# An antibody Fv against a bacterial large polyvalent protein associated domain-containing protein

## The starting design

The starting design was an antibody Fv with these chains: VH: QVQLVQSGAEVKKPGASVKVSCKGSGYDFDYSLIHWVRQAPGQRLEWIGEIFSVGSTTKYNQKFKGRVTLTVDISASTAYMELSSLRSEDTAVYYCARPDDDYSPGVLFAIWGQGTLVTVSS VL: DVVMTQSPLSLPVTPGEPASISCRSSQSLDNPILITLFNWYLQKPGQSPQLLIYGVSNRASGVPDRFSGSGSGTDFTLKISRVEAEDVGVYYCMQFSQFPYTFGQGTKVEIK

Its target was a bacterial large polyvalent protein associated domain-containing protein, possibly just one domain of it: MMYPYMTLADETEIVHSQIIEKDGMRKVIVNFERPTEDGFDSARCELPDYKWTERQGYSDEEIAMFEELLHNNAHLLYRYAENGGIQIA

This is the structural model for those sequences.
């Protein structure tokens, strides 16, 4: 299940998974997706290792910016992933 | 209240190592992001690196590559910075810092430890 | 590394008067995708640094409205509309748009 996290100025939507427990590690999958004239750009990163498992359409510079964003947001992404995404009070 | 409390001042000789602790309280350390920053006398602040508690995932300033190791002990709510092969220019106050969850994403160094003076002298 | 350059490095002020601190980055911090990852910190005498302004212009919790930040690209400014005695200390700008994160040299604000 993927939960909304953030929409960037270029219309990239960032979504995250629940906590995935695998091999003794708590993982969170983060997807990036942006509409284009001909379809969409997409990327996928696996935390906490910052392993990029999918990339289509995004430049090296854009992926580097996303990785910096993830470094600054990993603690929030994990907290929301444990609690079923951003919650409405 | 959220606090970061660091270990006490250290005096070391060149070539030795130092390990500074940073204990967090008032929040859940399970998903803790801790940065380390130092300040030599009369110099600017200098980022050393960061550690995220899940997977003990680190990112280091390349200036310190091979000499610094960041670790975390979740059960003790404590992060550690170890700096090896000390030189006189490593004399500085070493700080731990974390983001504040009450701000928008991208806020950095909202909460700081009190600092740990490390003096390297012969 | 992105080099952050502050001016002035020393700023003696009279209480009640305005102060302005400039910070310039060696490359643009503008980003078509993300907010500008640029903060101001204040280190009062004998204390740890404290977050003052985040994201160029947003005041941190508990920071008086006499502090304001502005700027884009390579040029950023912190203004204090009316300096008070408690505002003395060293002000640092910082970028975190790319690793390694880097700080300016600091601007020492003191009462003259």
């Amino acid at each position: 299940m993927m939960y909304p996290y953030m929409t960037l100025a270029d219309e990239t939507e960032i979504v995250h998974s629940q906590i995935i427990e695998k091999d003794g590690m708590r993982k969170v999958i983060v997807n990036f997706e942006r509409p284009t004239e001909d379809g969409f750009d997409s990327a996928r990163c696996e935390l906490p290792d910052y392993k990029w498992t999918e990339r289509q359409g995004y430049s090296d510079e854009e992926i580097a910016m996303f990785e910096e964003l993830l470094h600054n947001n990993a603690h929030l992404l994990y907290r929301y992933a444990e609690n079923g995404g951003i919650q409405i009070a | 209240q959220v606090q970061l409390v660091q270990s006490g001042a250290e005096v070391k000789k060149p070539g030795a190592s130092v390990k500074v602790s940073c204990k967090g309280s008032g929040y859940d350390f399970d998903y803790s992001l801790i940065h380390w920053v130092r300040q030599a006398p009369g110099q600017r602040l200098e980022w050393i690196g960061e550690i995220f508690s899940v997977g003990s995932t680190t990112k280091y300033n390349q200036k310190f590559k091979g000499r610094v190791t960041l670790t975390v002990d979740i059960s003790a709510s404590t992060a550690y910075m170890e700096l090896s092969s000390l030189r006189s220019e490593d004399t500085a106050v070493y700080y731990c810092a974390r983001p504040d969850d009450d701000y928008s994403p991208g806020v950095l160094f909202a909460i700081w430890g009190q600092g740990t003076l490390v003096t390297v002298s012969s | 590394d992105v080099v952050m350059t502050q001016s002035p490095l020393s700023l003696p002020v009279t209480p009640g008067e305005p102060a302005s601190i400039s910070c310039r980055s060696s490359q643009s911090l503008d980003n078509p995708i993300l907010i500008t990852l640029f903060n101001w910190y204040l280190q009062k005498p004998g204390q740890s640094p404290q977050l003052l302004i985040y994201g160029v212009s947003n005041r941190a919790s508990g920071v008086p409205d006499r502090f304001s930040g502005s700027g884009s690209g390579t040029d950023f400014t912190l203004k204090i509309s009316r300096v008070e005695a408690e505002d003395v200390g060293v002000y640092y700008c910082m970028q975190f748009s790319q690793f390694p994160y880097t700080f300016g040299q600091g601007t020492k604000v003191e009462i003259k």

All structures and outcomes here came from computation, not experiment. Binder residues carry H: (heavy) or L: (light), target residues have no prefix, and numbering is sequential along each chain.

The Fv sat mainly on the target's helices between M65 and E82. In CDR-H2, H:F52 lay against A74, H75 and Y78, while H:V54 and H:T57 reached the loop residue P48. H:L33 and H:P99 also met H75, H:Y31 hydrogen-bonded to R26 and E82, and H:D101 formed a salt bridge with R79. On the light chain, L:I33 made a backbone-to-backbone hydrogen bond with A9, and L:Y101 bonded to N72.

## Round 1: H:F52Y + H:G106A

Consider a hydroxyl added to H:F52, the ring against A74, H75 and Y78, and a methyl added to H:G106, which had no lasting contact. Relative to the start, predicted affinity was sharply lowered.

The variant could not be placed reliably on the target. A hydroxyl can be costly to bury, but neither change was tested alone. The start remained the working design.

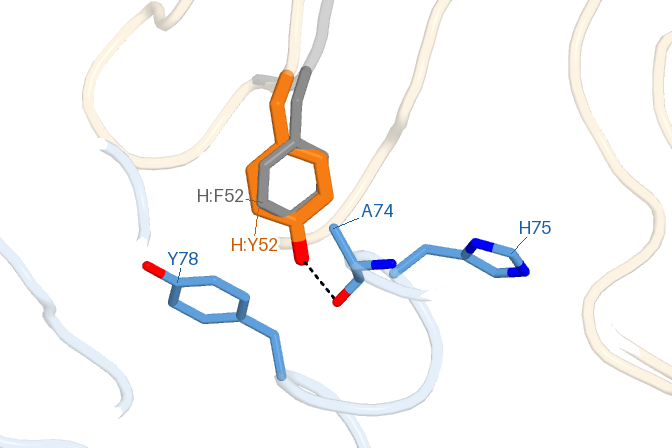
H:F52Y beside A74, H75 and Y78, with the old side chain gray, the new one orange and target residues blue. Throughout, dashed lines are the polar contacts of just the one model drawn; some don't hold up in repeat predictions, and the text doesn't count them.

## Round 2: H:F52H + L:F99K

Histidine replaced the same ring, and lysine replaced L:F99, which touched E68 and H71 and bonded to E68 through its backbone. Predicted target engagement was greatly reduced.

No dependable binding mode emerged. A smaller, polar ring may suit the surface around A74 poorly, though the lysine could have contributed. Both changes were dropped.

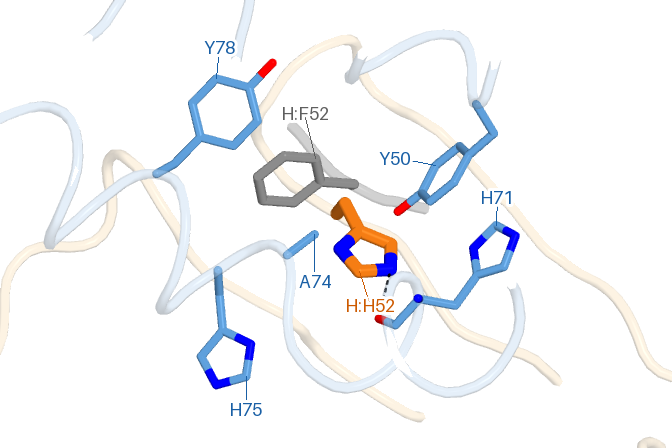
H:F52H with target residues Y50, H71, A74, H75 and Y78.

## Round 3: H:T57V

H:T57 rested on P48 and Y50 and hydrogen-bonded to the P48 backbone. Valine there yielded a binder predicted to grip more firmly than the working design.

It lost the hydrogen bond but kept both neighbours. Valine has threonine's shape with a methyl for the hydroxyl, which probably suited the proline and tyrosine rings better. H:T57V entered the working design.

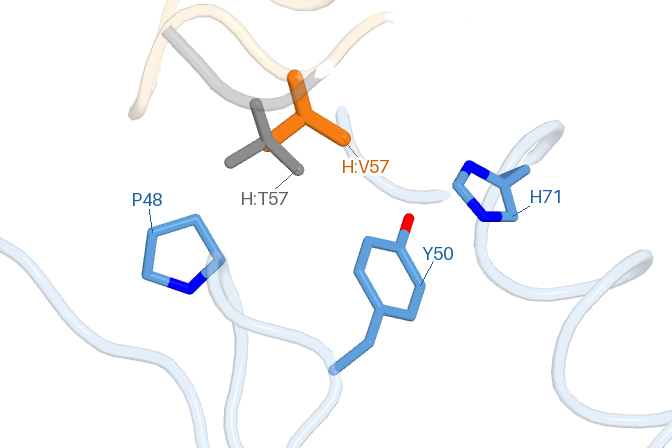
H:T57V with target residues P48, Y50 and H71.

## Round 4: H:Y103M + L:I33V

In the updated model, H:Y103 touched Y5 and I86 and bonded to the Y5 backbone, while L:I33 touched L8 and D10 and bonded to A9. With methionine and valine in their places, the predicted binding outlook was neutral.

H:M103 only grazed L76, whereas L:V33 kept the old contacts and reached M65. The tyrosine's contacts may have been dispensable, or their loss offset. Neither change was kept.

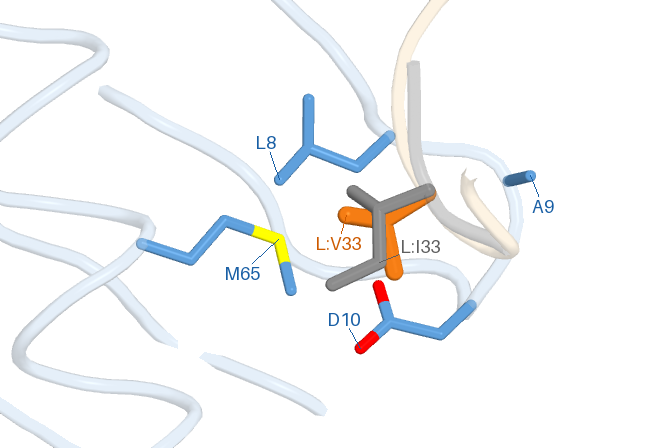
L:I33V with target residues L8, A9, D10 and M65.

## Round 5: L:T36I + L:F38L

Consider two changes in CDR-L1 at residues with no persistent target contact. Relative to the working design, predicted affinity was raised.

Neither new side chain engaged the target, although nearby L:N31 now met M65. The loop may have settled differently, but direct contacts did not explain the gain. Both changes were carried forward.

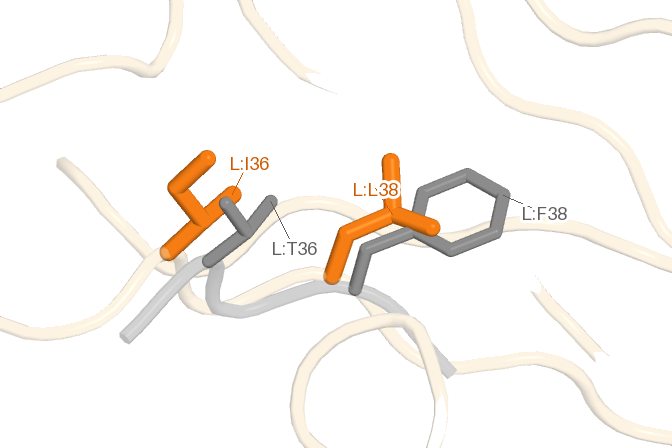
L:T36I + L:F38L, with no target residue near enough to draw.

## Round 6: H:Y31N + L:F99R

H:Y31 bonded to R26 and lay against Y78, R79 and E82, while L:F99 touched E68 and H71. With asparagine and arginine substituted, modelled engagement was comparable to the working design's.

H:N31 hydrogen-bonded to R26 and E82 and still touched Y78. L:R99 formed a salt bridge with E68 and a hydrogen bond to N72. New polar contacts perhaps just repaid the lost aromatic packing, and the working design stood.

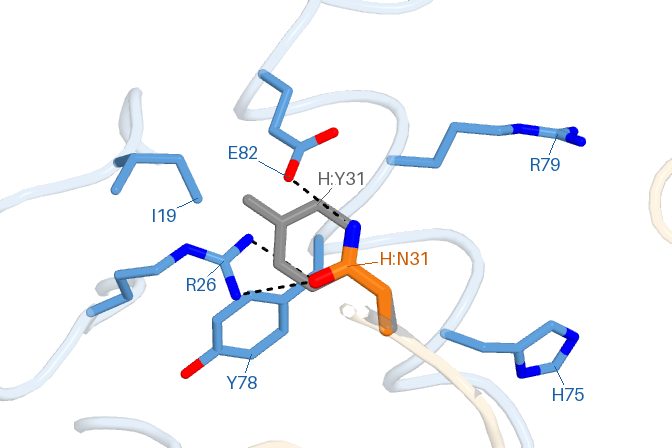
H:Y31N with target residues including R26, Y78, R79 and E82.

## Round 7: H:F52V + H:V54M

H:F52 covered A74, H75 and Y78, and H:V54 spanned P48 and Y78. Shrinking the first and lengthening the second yielded a binder expected to grip far less firmly.

Its position on the target was uncertain. Altering two neighbours of Y78 at once may have spoiled the fit there. The pair was discarded.

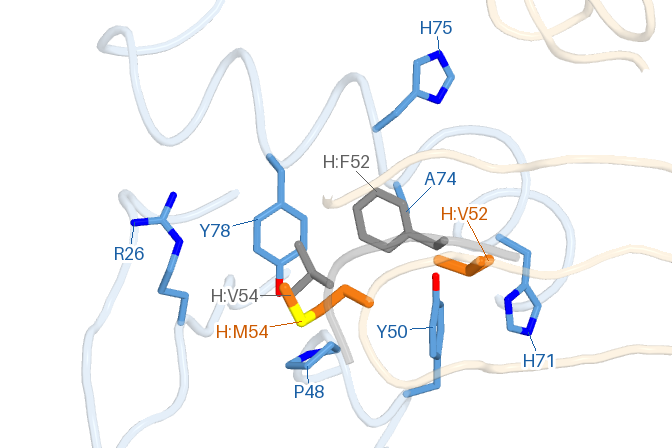
H:F52V + H:V54M with target residues including P48, A74, H75 and Y78.

## Round 8: H:F52L + L:F99R

Leucine replaced H:F52 over A74, H75 and Y78, and arginine again replaced L:F99 beside E68 and H71. The predicted binding outlook was negative relative to the working design.

L:R99 paired with E68. H:L52 held A74 and H75 but missed Y78, while H:V54 lost its packing against P48 and H:Y31 against R79. Since the arginine had been tolerated in round 6, the missing ring was the likelier cause. Neither change was retained.

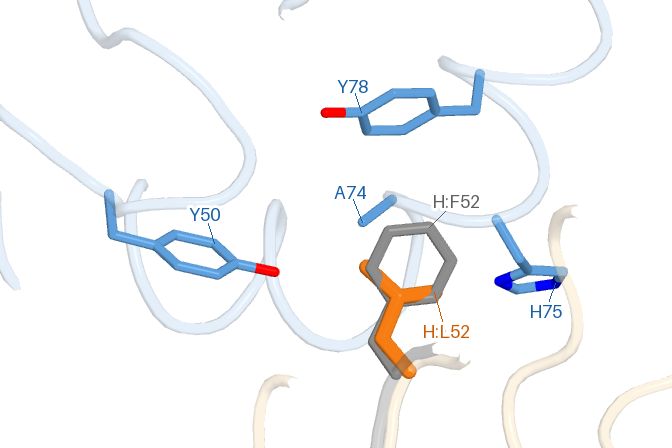
H:F52L with target residues Y50, A74, H75 and Y78.

## Round 9: H:L33R

Consider arginine in place of H:L33, which leaned on H75. Predicted affinity fell far below that of the working design.

The arginine left H75 for H71, touching it and bonding to its backbone. That bond apparently could not pay for losing a compact nonpolar contact and bringing a long, charged side chain into the interface. Leucine stayed.

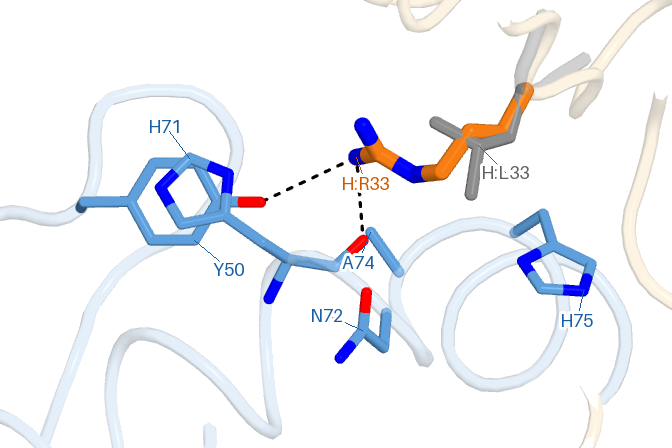
H:L33R with target residues including H71, N72 and H75.

## Round 10: H:Y31D + H:F52Y

Aspartate replaced H:Y31, the partner of R26, Y78, R79 and E82, and tyrosine replaced H:F52 on A74, H75 and Y78. Computed engagement was greatly reduced.

There was no trustworthy complex to inspect. Sharing H:F52Y with round 1 cast suspicion on the hydroxyl without isolating it. The working design was unchanged.

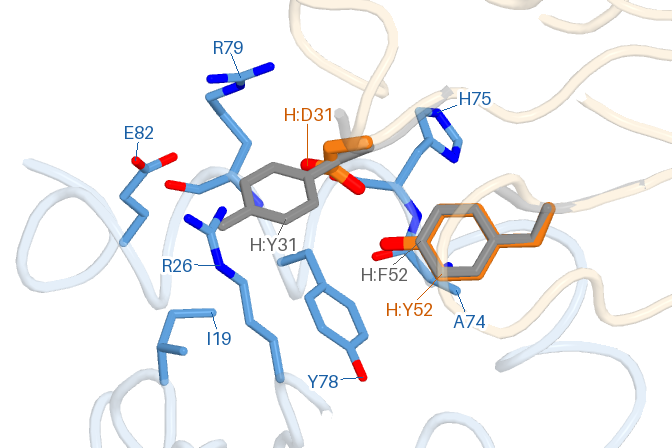
H:Y31D + H:F52Y laid onto the working design's pose, near R26, A74, H75, Y78, R79 and E82.

## Round 11: H:G55E + L:F99S

H:G55 only brushed M25 and P48, while L:F99 rested on E68 and H71. Glutamate and serine there yielded a binder predicted to grip about as firmly as the working design.

H:E55 settled against M25 and P48. L:S99 scarcely reached E68, which gained a salt bridge from H:K59. Gains and losses may have cancelled, and the pair was not adopted.

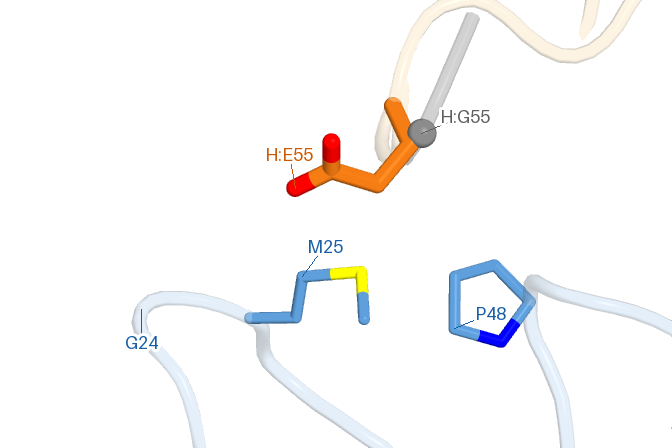
H:G55E with target residues G24, M25 and P48.

## Round 12: L:L34G

This change removed the side chain of L:L34, which touched target residues L8 and L69. The predicted binding outlook was neutral.

Glycine made only a glancing contact with A9, and L:I33 lost D10. These losses cost little in the model, suggesting that the leucine was not an anchor. The working design remained as it was.

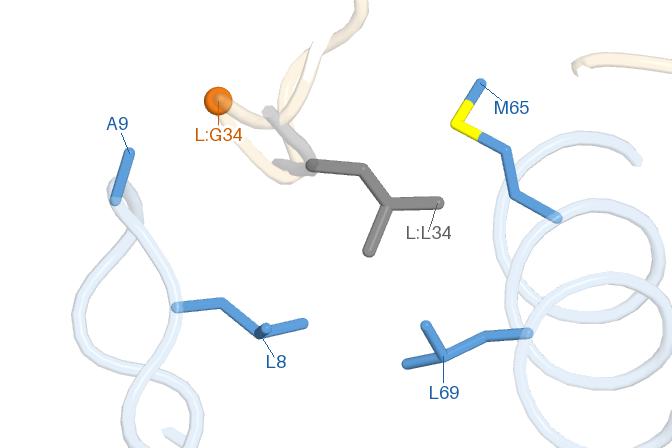
L:L34G with target residues L8, A9, M65 and L69.

## Round 13: H:F52W + L:F99N

Consider a larger ring for H:F52, on A74, H75 and Y78, with asparagine for L:F99, on E68 and H71. Relative to the working design, predicted affinity was greatly lowered.

H:W52 kept the same partners, L:N99 made no stable contact, and H:Y31 lost its packing against R79. H:K59 and L:Y101 gained polar contacts with E68. Because the L:F99 ring had been expendable before, tryptophan's bulk was the more plausible problem. Both changes were dropped.

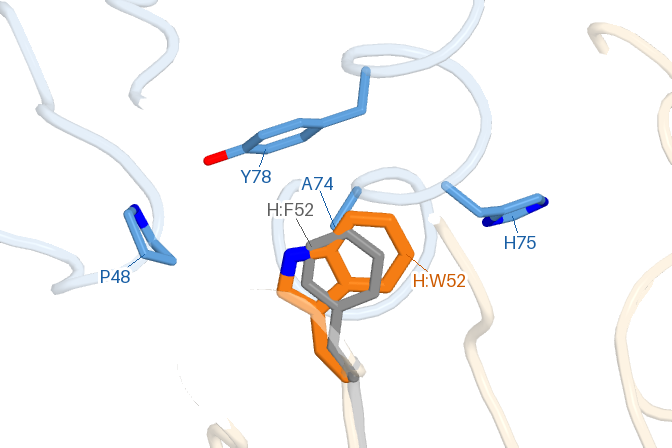
H:F52W with target residues P48, A74, H75 and Y78.

## Round 14: H:L33Y + H:G55I

Tyrosine replaced H:L33 against H75, and isoleucine replaced H:G55 at the fringe of M25 and P48. Predicted engagement was far below the working design's.

The model gave no convincing placement. Both changes added bulk, and either might have disturbed the fit. Neither was kept.

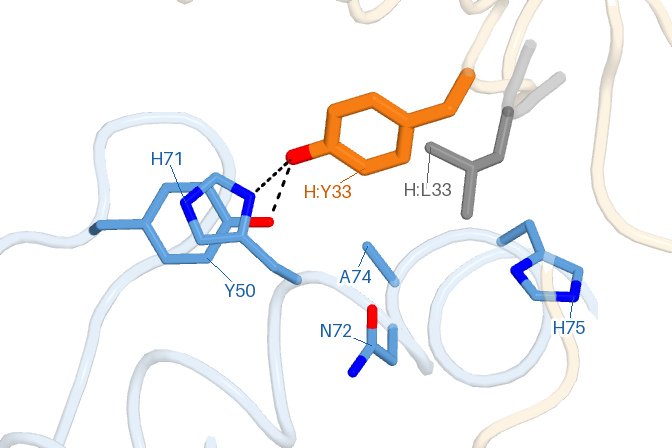
H:L33Y with target residues including H71, A74 and H75.

## Round 15: L:I33L

L:I33 now touched L8, D10, M65 and F66, besides its backbone bond with A9. Leucine yielded a binder expected to grip about as firmly as the working design.

It retained only D10 and M65, so the backbone bond seemed inessential, at least with a hydrophobic side chain still present. Isoleucine stayed.

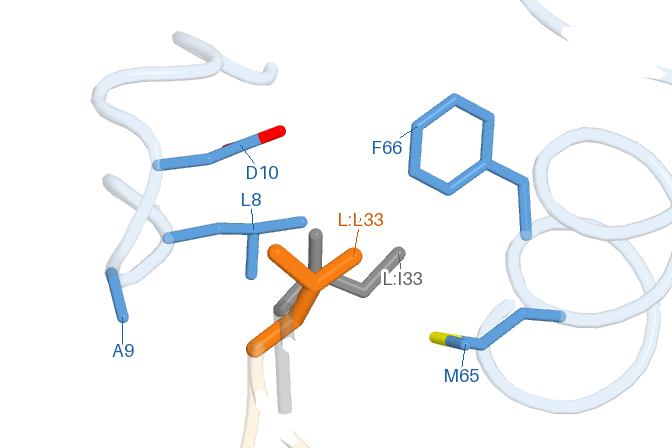
L:I33L with target residues L8, A9, D10, M65 and F66.

## Round 16: H:D28S

Serine replaced H:D28, which lay just within reach of R79. Against the working design, the computed binding outlook was neutral.

Serine made no lasting contact, while H:D101 gained packing and a backbone hydrogen bond with R79. The peripheral charge had probably contributed little. The change was not adopted.

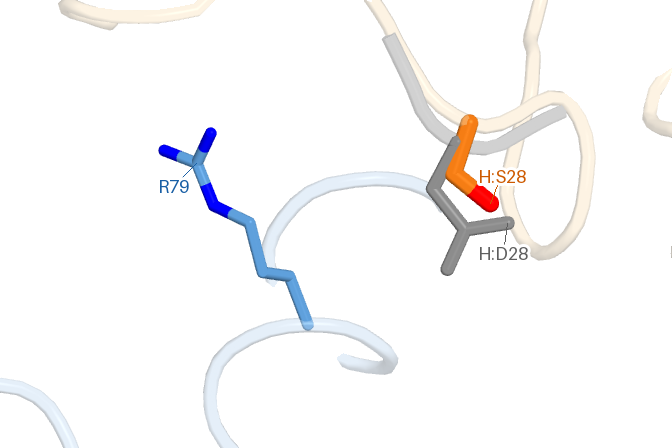
H:D28S with target residue R79.

## Round 17: H:S104G + H:G106Y

Consider changes on either side of H:P105 in CDR-H3, where H:S104 had no regular partner and H:G106 skimmed N73. Relative to the working design, predicted affinity was raised.

H:G104 only grazed L76, as H:Y106 did M6. Nearby, H:D101 gained L76 and H:P105 traded M6 for N73, while L:N31 lost M65 and L:L34 lost L8. The pair may have reseated the loop on the helices, though neither change could be credited alone. Both joined the working design.

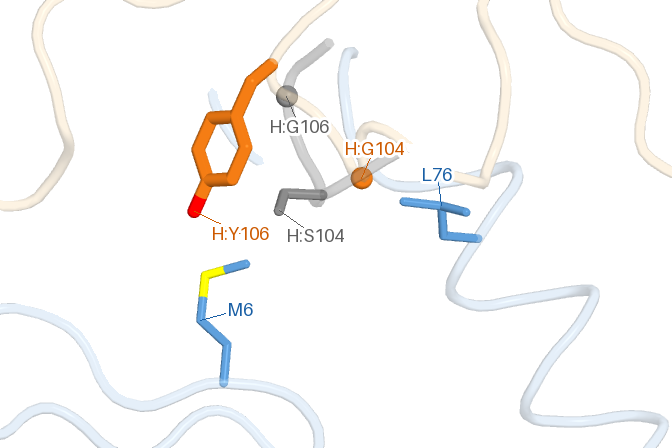
H:S104G + H:G106Y with target residues M6 and L76.

## Round 18: H:G55I

Isoleucine replaced H:G55, the faint neighbour of M25 and P48, this time alone. The predicted binding outlook was strongly negative.

No reliable complex emerged. Glutamate had been tolerated here in round 11, so the likely trouble was branching close to the backbone, rather than any side chain at all. This change could also have accounted for round 14, leaving the effect of H:L33Y unresolved. Glycine stayed.

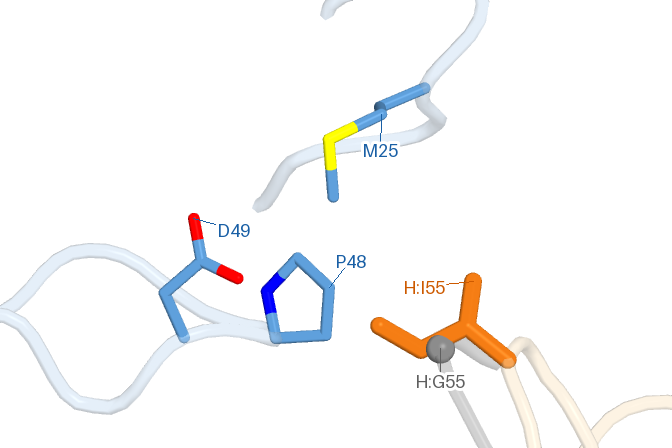
H:G55I with target residues M25, P48 and D49.

## The final design

The best design combined H:T57V + H:S104G + H:G106Y + L:T36I + L:F38L. It was predicted to bind far better than the start, with a confidently modelled interface.

Its chains were: VH: QVQLVQSGAEVKKPGASVKVSCKGSGYDFDYSLIHWVRQAPGQRLEWIGEIFSVGSVTKYNQKFKGRVTLTVDISASTAYMELSSLRSEDTAVYYCARPDDDYGPYVLFAIWGQGTLVTVSS VL: DVVMTQSPLSLPVTPGEPASISCRSSQSLDNPILIILLNWYLQKPGQSPQLLIYGVSNRASGVPDRFSGSGSGTDFTLKISRVEAEDVGVYYCMQFSQFPYTFGQGTKVEIK

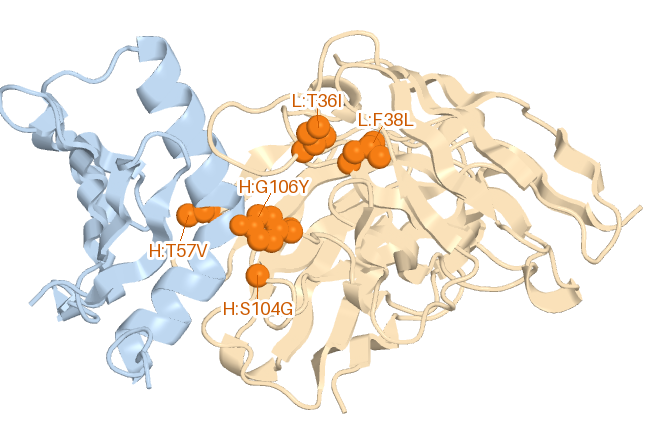
The final complex, with the target pale blue, the binder pale orange and side chains that differ from the start as orange spheres.

## What this target wanted from a binder

The predictions favored a closely fitted, nonpolar heavy-chain surface over A74, H75 and Y78. At its centre was phenylalanine at H:52, where every replacement fared worse, though always alongside another change. Leucine suited H:33 against H75, and valine outperformed threonine at H:57 against P48 and Y50. The H:D101 salt bridge to R79 and the L:Y101 bond to N72 were present in both the starting and final designs, but were never tested.

H:28, H:31, L:33, L:34 and L:99 were more forgiving, and variants with new salt bridges to E68 brought no net predicted gain. The other favored changes, L:T36I + L:F38L and H:S104G + H:G106Y, hardly touched the target and perhaps acted through loop shape.

The predictions argued against resizing or adding polarity to the H:52 ring, placing arginine at H:33, and putting isoleucine at H:55, where glycine sufficed.